The target was a peptide ABC transporter substrate-binding protein from Planctomycetia, possibly a single domain of it.

Target sequence: MVRQISEADWRILRQLEPIARDRFCDRILSEVVGRATDATVGSHERYLAVYRLLEKRDRALSDAFDGLRRSTAFLQLARMRSLGLITEEEFARFSPETRQVVAVFSGDSQA

Starting minibinder sequence: QEELEEIIEFFEEMMAQMMELLARRLYRIRRRRRASGGSYRYRRRRLLGGANGDDDEEDEDEEIRELLRQFLRFARYFYRMLIIFLARSQ

Here is the predicted structure of the unmutated complex.
């Protein structure tokens, strides 16, 4: 039973974190473009939709990436995984112990 | 005995991680509410007649609800580990 992330897994997470953050930002920017260019919606309403979208996505971005520390690493990694920001190949790089803990919190538990 | 101690220590560590993340979410909610009281963003939404003031409260409720879901998944896992441990102790 792993109480804290290993140094090896921490190094993997530190390498993946900026990549995953950029993936999320790319996804968010695609959503912004879709909202901003929806010709069926007036310009004022599009502006408000983009504003509200960014406010909402900033909360998810903060939950996953802000203040990445060893003390919160398992839960932050679980959040990144539940958002689809870590590939299966990347996730497989973590130790089995880390993968088991993260799966519990991300709702992807393995029996 | 060592296995029970490991189970308890795992629970304690995960609870500490969840408490830290809850504190961060509550701090962000309090910051937003202070900013809304005097912020351009809050006034702008009110001046524009936005019917979406309720969206901020619903989003904050969803943040807390997601943390509760994570807690419930963890509690279920912890319970199962204890049941397995007790079965082997008999």
């Amino acid at each position: 039973m792993v109480r804290q992330i290993s140094e090896a897994d921490w190094r993997i997470l530190r390498q993946l974190e900026p990549i995953a953050r950029d993936r999320f930002c790319d996804r968010i920017l695609s959503e912004v473009v879709g909202r901003a260019t929806d010709a069926t919606v007036g310009s004022h309403e599009r502006y408000l939709a983009v504003y509200r979208l960014l406010e909402k996505r900033d909360r998810a971005l903060s939950d996953a990436f802000d203040g990445l520390r060893r003390s919160t690493a398992f839960l932050q990694l679980a959040r990144m995984r539940s958002l689809g920001l870590i590939t299966e190949e990347e996730f497989a790089r973590f130790s089995p112990e880390t993968r088991q803990v993260v799966a519990v919190f991300s709702g992807d538990s393995q029996a | 005995q060592e296995e029970l101690e490991e189970i308890i220590e795992f629970f304690e560590e995960m609870m500490a991680q969840m408490m830290e993340l809850l504190a961060r979410r509550l701090y962000r909610i309090r910051r937003r509410r202070r900013a809304s009281g005097g912020s351009y963003r809050y006034r702008r939404r009110r001046l524009l007649g936005g019917a979406n003031g309720d969206d901020d409260e619903e989003d904050e409720d969803e943040e807390i609800r997601e943390l509760l879901r994570q807690f419930l998944r963890f509690a279920r896992y912890f319970y199962r580990m204890l049941i397995i441990f007790l079965a082997r102790s008999q």

All structures and binding effects described here were predicted by computation, and none was measured experimentally.

In step 1, the binder variant carrying E6F and Q17F was predicted to bind worse than the starting design. In the binder's first helix, E6 had made no lasting contact, whereas Q17 had hydrogen-bonded to the backbone of target S71 and lain against S71, T72, F74 and L75. Phenylalanine cannot form that bond, but the variant could not be placed reliably on the target, so the cause remained uncertain. Neither substitution was kept.

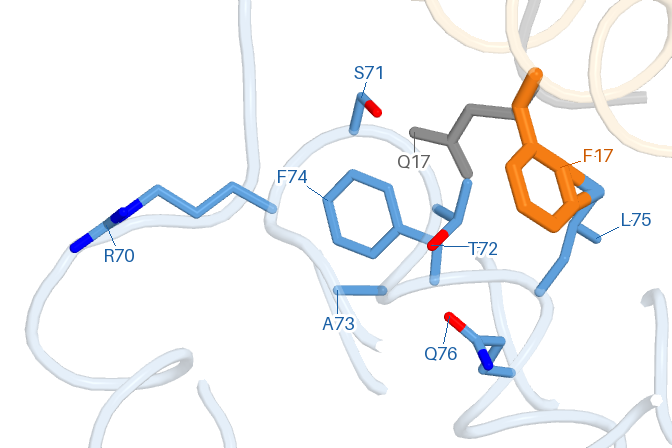
Q17F beside target S71, T72, F74 and L75, with the old side chain in gray, the new one in orange and target residues in blue. In every panel, a dashed line is a polar contact in that particular model; the discussion ignores those that don't recur across predictions.

In step 2, R44K in the second helix made the design an equivalent binder by prediction. R44 had no persistent partner, while the lysine rested against target Y51 and formed a salt bridge with E55. It also approached the positively charged target R59, which may have offset the gain. The starting sequence remained the working design.

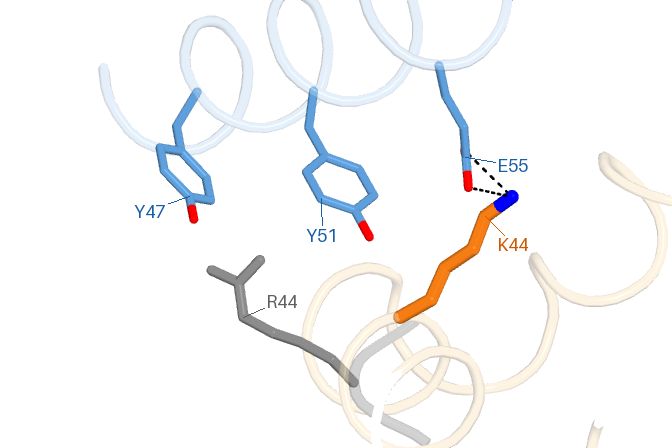
R44K with target Y47, Y51 and E55.

Introduced in step 3, Q17L and L48F compromised the predicted affinity. The substitutions removed the amide that bonded to the target's S71 backbone and enlarged a second-helix leucine that had touched the target's own L48. The modelled complex was too uncertain for new contacts to be assigned, and the pair was discarded.

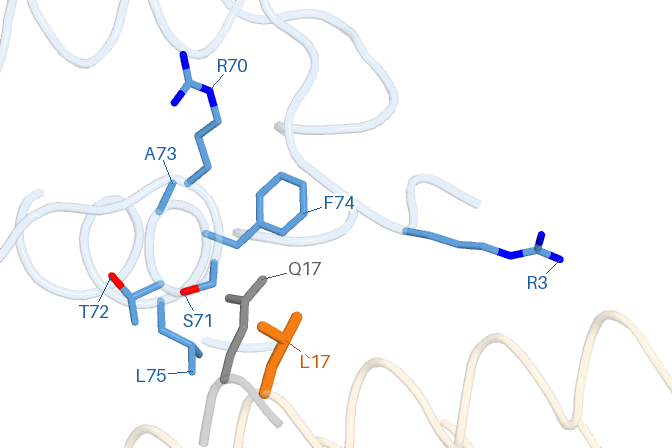
Q17L near target R3, S71, T72, F74 and L75.

Step 4 introduced L21Y and E60N, and the result was an improvement in predicted binding. In the first helix, Y21 preserved the leucine's contacts with target T72 and L75, reached Q76 and hydrogen-bonded to the D63 backbone. In the third helix, N60 hydrogen-bonded to target R59, which the glutamate had only grazed. Binder Q17 meanwhile switched its backbone partner from target S71 to R3. Tyrosine plausibly suited this partly polar site, although its contribution was not separated from that of N60. Both entered the working design.

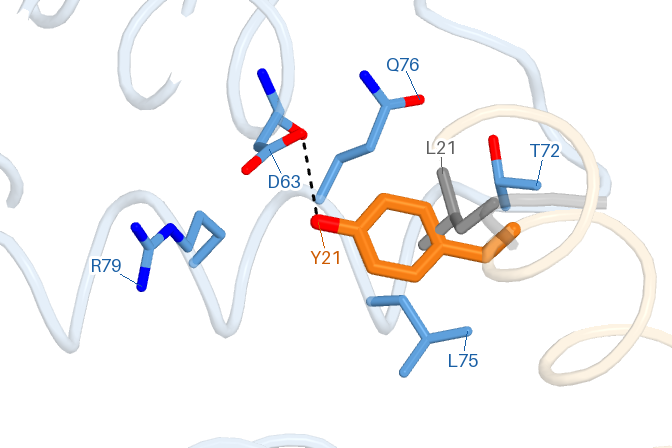
L21Y among target D63, T72, L75, Q76 and R79.

In step 5, F10W was predicted to raise affinity for the target. The first-helix phenylalanine had rested on target M1 and V101. Tryptophan stayed on M1, traded V101 for R3 and hydrogen-bonded to the backbone of V2. The indole ring offers both a broad face and an NH donor, which probably suited the exposed backbone of the target's N-terminus. W10 was carried forward.

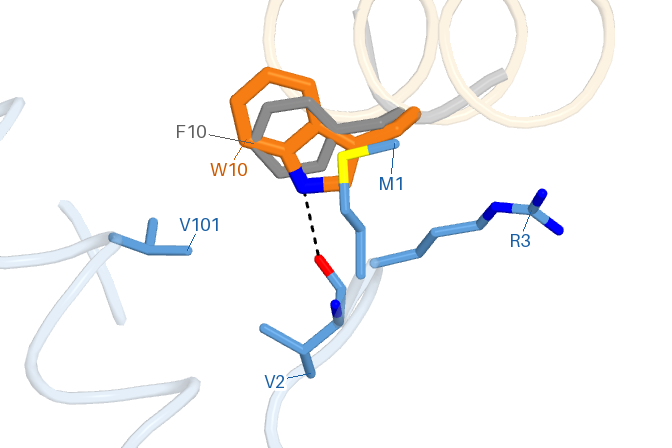
F10W with target M1, V2, R3 and V101.

For the Y40R variant in step 6, the modelled interface bound no differently. Neither side chain at this second-helix position held a contact with the target. A salt bridge appeared between binder R44 and target E55 without evident benefit, and Y40 was retained.

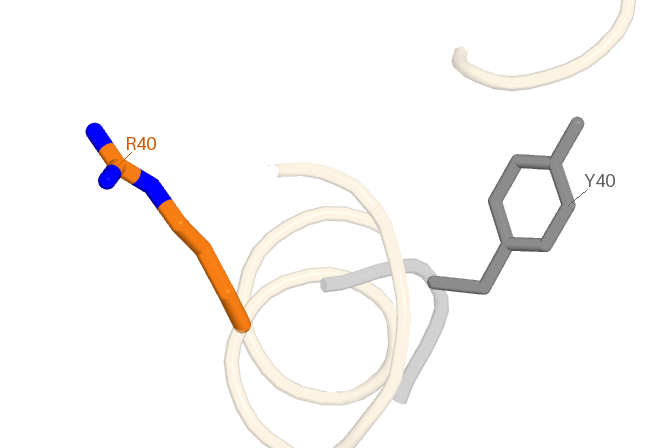
Y40R, with the old binder laid onto the new pose and no target residue close enough to be drawn.

Relative to the working design, Q17L and R73N in step 7 produced a far poorer predicted binder. L17 touched target S71 but could not reproduce the glutamine's hydrogen bond to the R3 backbone. In the third helix, N73 preserved the arginine's bond to the target F105 backbone and its contact with G107, and also leaned on F105. Binder E20 lost its bond to target S71. Because position 73 kept its interactions, the loss of Q17 was the likelier cause. Both substitutions were rejected.

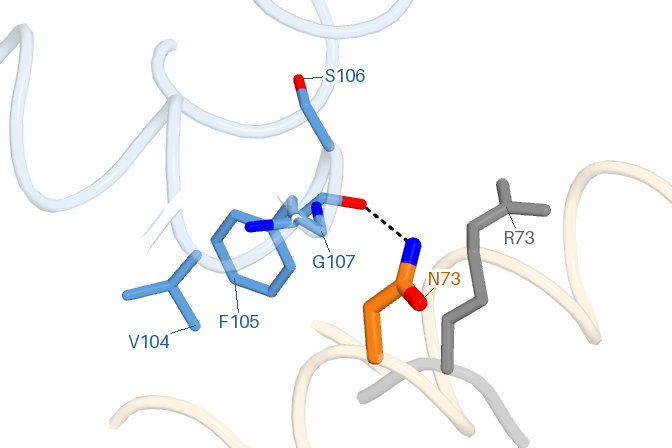
R73N beside target V104, F105, S106 and G107.

In step 8, E9N, R28L and F74Y together weakened the computed affinity. In the first helix, N9 gave up a salt bridge to target R3, and L28 gave up those to target D63 and D66. In the third helix, Y74 stayed on target F105 and added L75. Binder R24 also lost hydrogen bonds to target G67 and T72. Removing positive charge opposite the aspartates was a plausible cause, but no substitution was isolated, and none was kept.

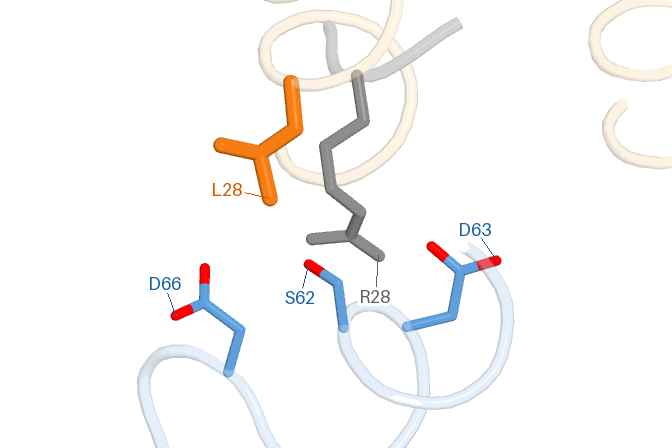
R28L facing target S62, D63 and D66.

Step 9 combined E9Y, L48W and D56E and brought no appreciable shift in predicted binding. Y9 lay against target R3 without the former salt bridge, although binder E6 formed one in its place. W48 still touched target L48 and Y51 but no longer Y47. In the third helix, E56 escaped the aspartate's proximity to the like-charged target E55 and only brushed R59. These small changes may have balanced, and the working design stood.

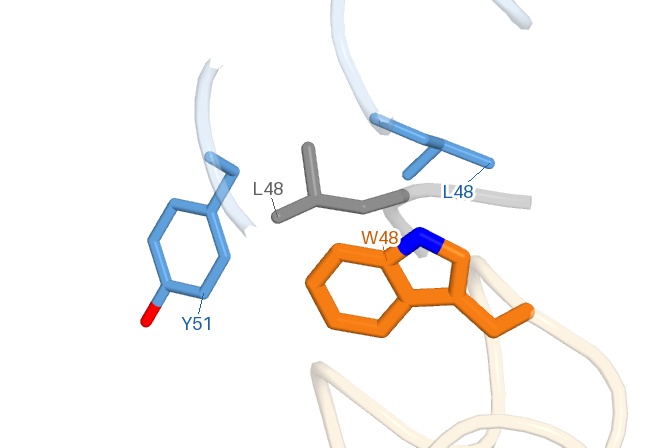
L48W with target L48 and Y51, with the old binder laid onto the new pose.

In step 10, R32T and L47S were expected to leave affinity essentially intact. Threonine in the first helix relieved a like-charge encounter with target R59 but lost most of the contact with it, which binder I29 picked up. In the second helix, L47 had scarcely reached target H44, and serine had no lasting partner. Neither original side chain appeared essential, and the pair was not adopted.

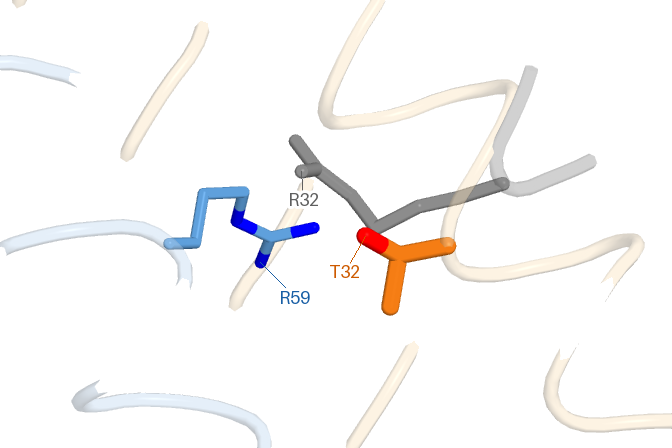
R32T opposite target R59.

For the variant with M18Y, R25W and Y77S in step 11, predicted binding was about the same. In the first helix, Y18 moved from target F105 to L75, and W25 replaced a salt bridge to target D63 with a hydrogen bond while removing a positive charge near R79. In the third helix, S77 stayed against target V104 and bonded to its backbone, whereas the tyrosine had bonded to Q100. Each position thus exchanged one interaction for another, which may explain the tolerance. The working design was unchanged.

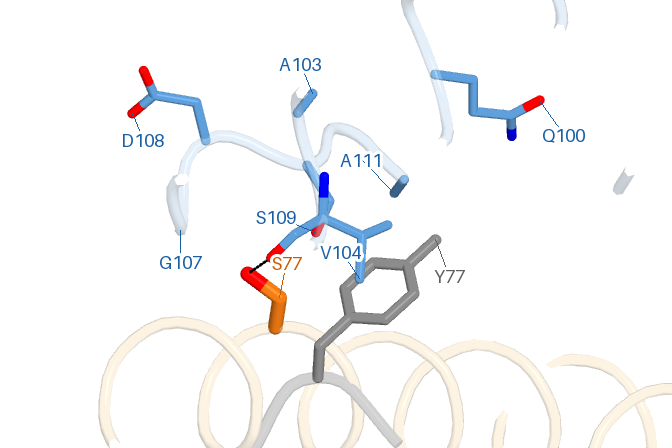
Y77S near target Q100, V104, G107 and S109.

In step 12, Y21H and R45K made the design a poorer binder by prediction. Histidine still hydrogen-bonded to target D63 and touched L75, but it lost the tyrosine's contacts with T72 and Q76. Position 45, in the second helix, was out of contact in both forms. The smaller ring therefore probably filled the site less well, consistent with the gain when tyrosine replaced leucine. Both substitutions were dropped.

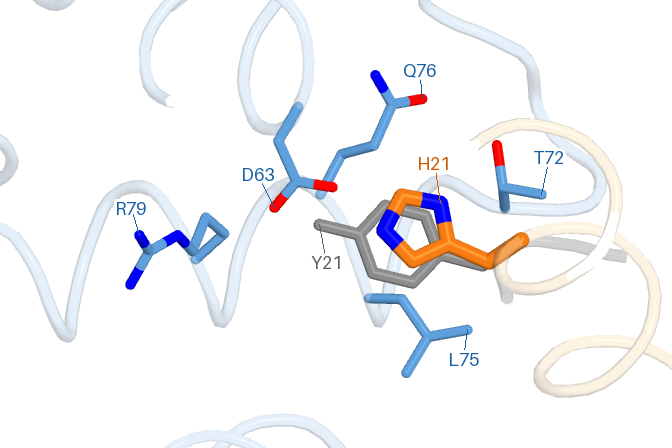
Y21H among target D63, T72, L75, Q76 and R79.

Introduced into the third helix in step 13, Q70M and R73N improved the predicted affinity. Q70 had only skimmed target L75 and F105, whereas methionine settled on L75, a reasonable match between nonpolar side chains. N73 kept the backbone bond to target F105, added one to S106 and lay against F105 and G107. Elsewhere, binder R24 and R32 gained salt bridges to target D66 and D63, respectively, while Y21 lost its hold on D63. The credit could not be divided, but the presence of N73 here further implicated Q17L in step 7. Both substitutions were carried forward.

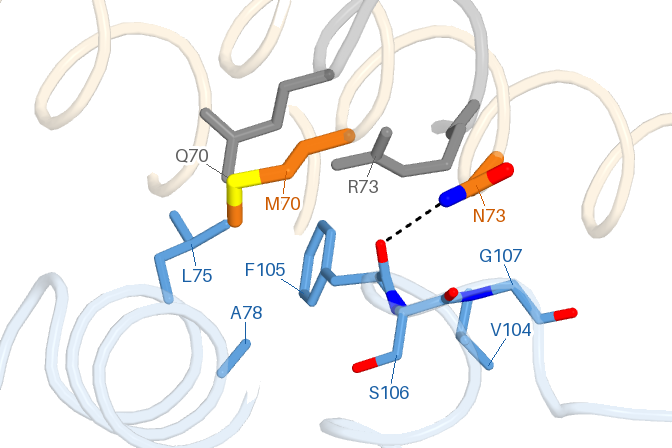
Q70M and R73N with target L75, V104, F105, S106 and G107.

With M14L, D56A and E66I in step 14 came an improvement in computed binding. In the first helix, L14 stayed on target F74 and exchanged R3 for the nonpolar V101. In the third helix, A56 and I66 gave up salt bridges to target R59 and R79, respectively, but lay against those arginines. Binder Y21 gained a hydrogen bond to target R79, and R25 a salt bridge to D63. Better nonpolar packing may have outweighed the lost charge pairs, although individual effects were unresolved. All three joined the working design.

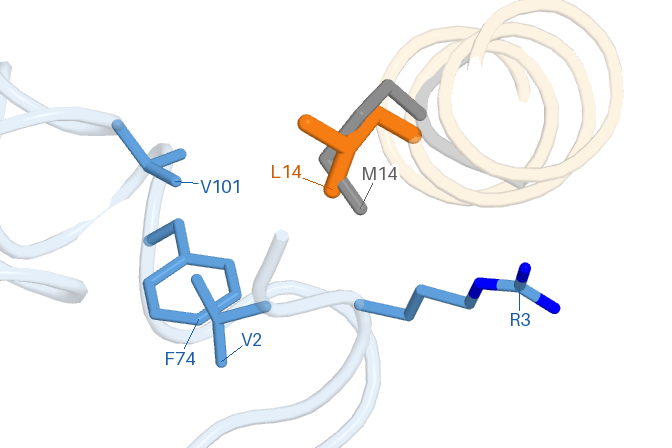
M14L with target V2, R3, F74 and V101.

In step 15, R24D was predicted to leave affinity about where it was. The first-helix arginine had formed a salt bridge with target D66 and bonded to the D66 and G67 backbones, while sitting near the like-charged R69. Aspartate made only marginal contact with R69. Neighbouring binder R25 formed backbone bonds to target S62, D63 and D66, perhaps compensating, though it lost its own salt bridge to D63. R24 was retained.

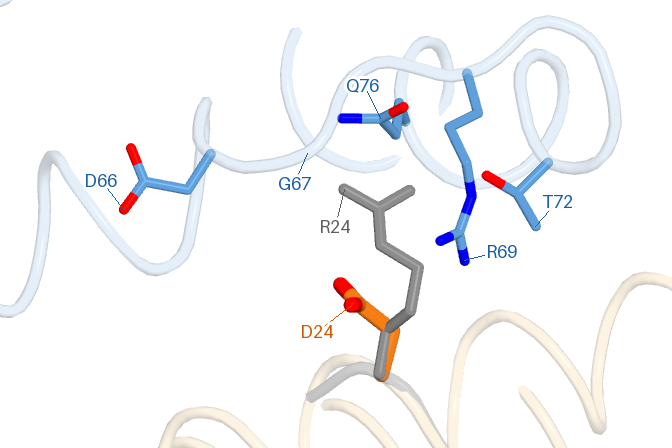
R24D near target D66, G67, R69 and T72.

For the E13D variant in step 16, the interface was predicted to bind no differently. The shorter first-helix side chain stayed against target R3 and traded a hydrogen bond to Q4 for a salt bridge with R3. Either acid appeared to suit the site, and E13 was kept.

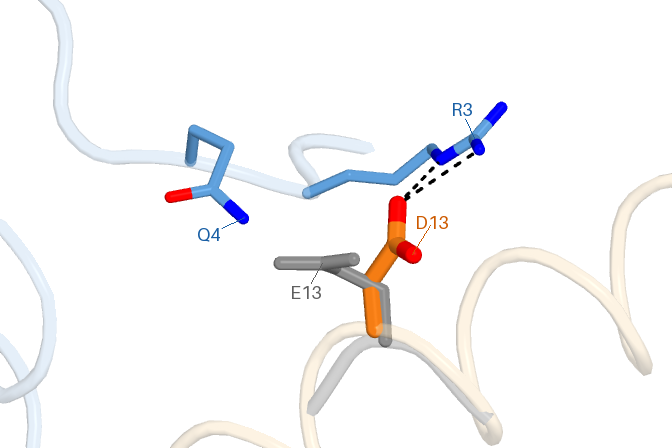
E13D with target R3 and Q4.

The best design overall was the one from step 14, carrying F10W, M14L, L21Y, D56A, E60N, E66I, Q70M and R73N. It was predicted to bind far better than the starting design, with a confidently modelled interface.

Final sequence: QEELEEIIEWFEELMAQMMEYLARRLYRIRRRRRASGGSYRYRRRRLLGGANGDDAEEDNDEEIRILLRMFLNFARYFYRMLIIFLARSQ

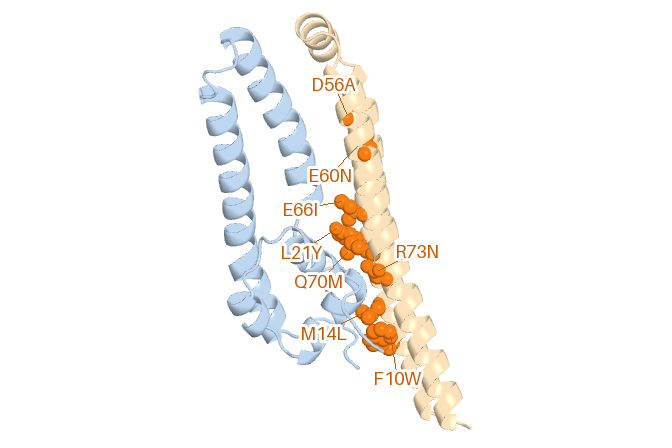
The final complex, with the target in pale blue, the binder in pale orange and side chains that differ from the start as orange spheres.

Overall, the predictions favored an interface carried by the binder's first and third helices. The clearest preference was for tryptophan at position 10, covering target M1 and bonding to the V2 backbone. Tyrosine at 21, which spanned target T72, L75 and Q76, did better than leucine or histidine, albeit with accompanying substitutions. Nonpolar binder residues L14, M18, M70 and F74 covered the patch formed by target F74, L75, V101 and F105. Hydrogen-bonding side chains at 17 and 73 met the target backbone at R3 and F105. Around this core, acidic binder residues faced target R3 and R69, and arginines faced D63 and D66, while alanine at 56 and isoleucine at 66 were acceptable against target R59 and R79.

The predictions argued against replacing binder Q17 with a hydrophobic residue, shrinking the ring at 21 and, more tentatively, removing the charges at 9 and 28 together. Other salt bridges, including that of binder R24, were dispensable, and no variant with a second-helix substitution improved predicted binding.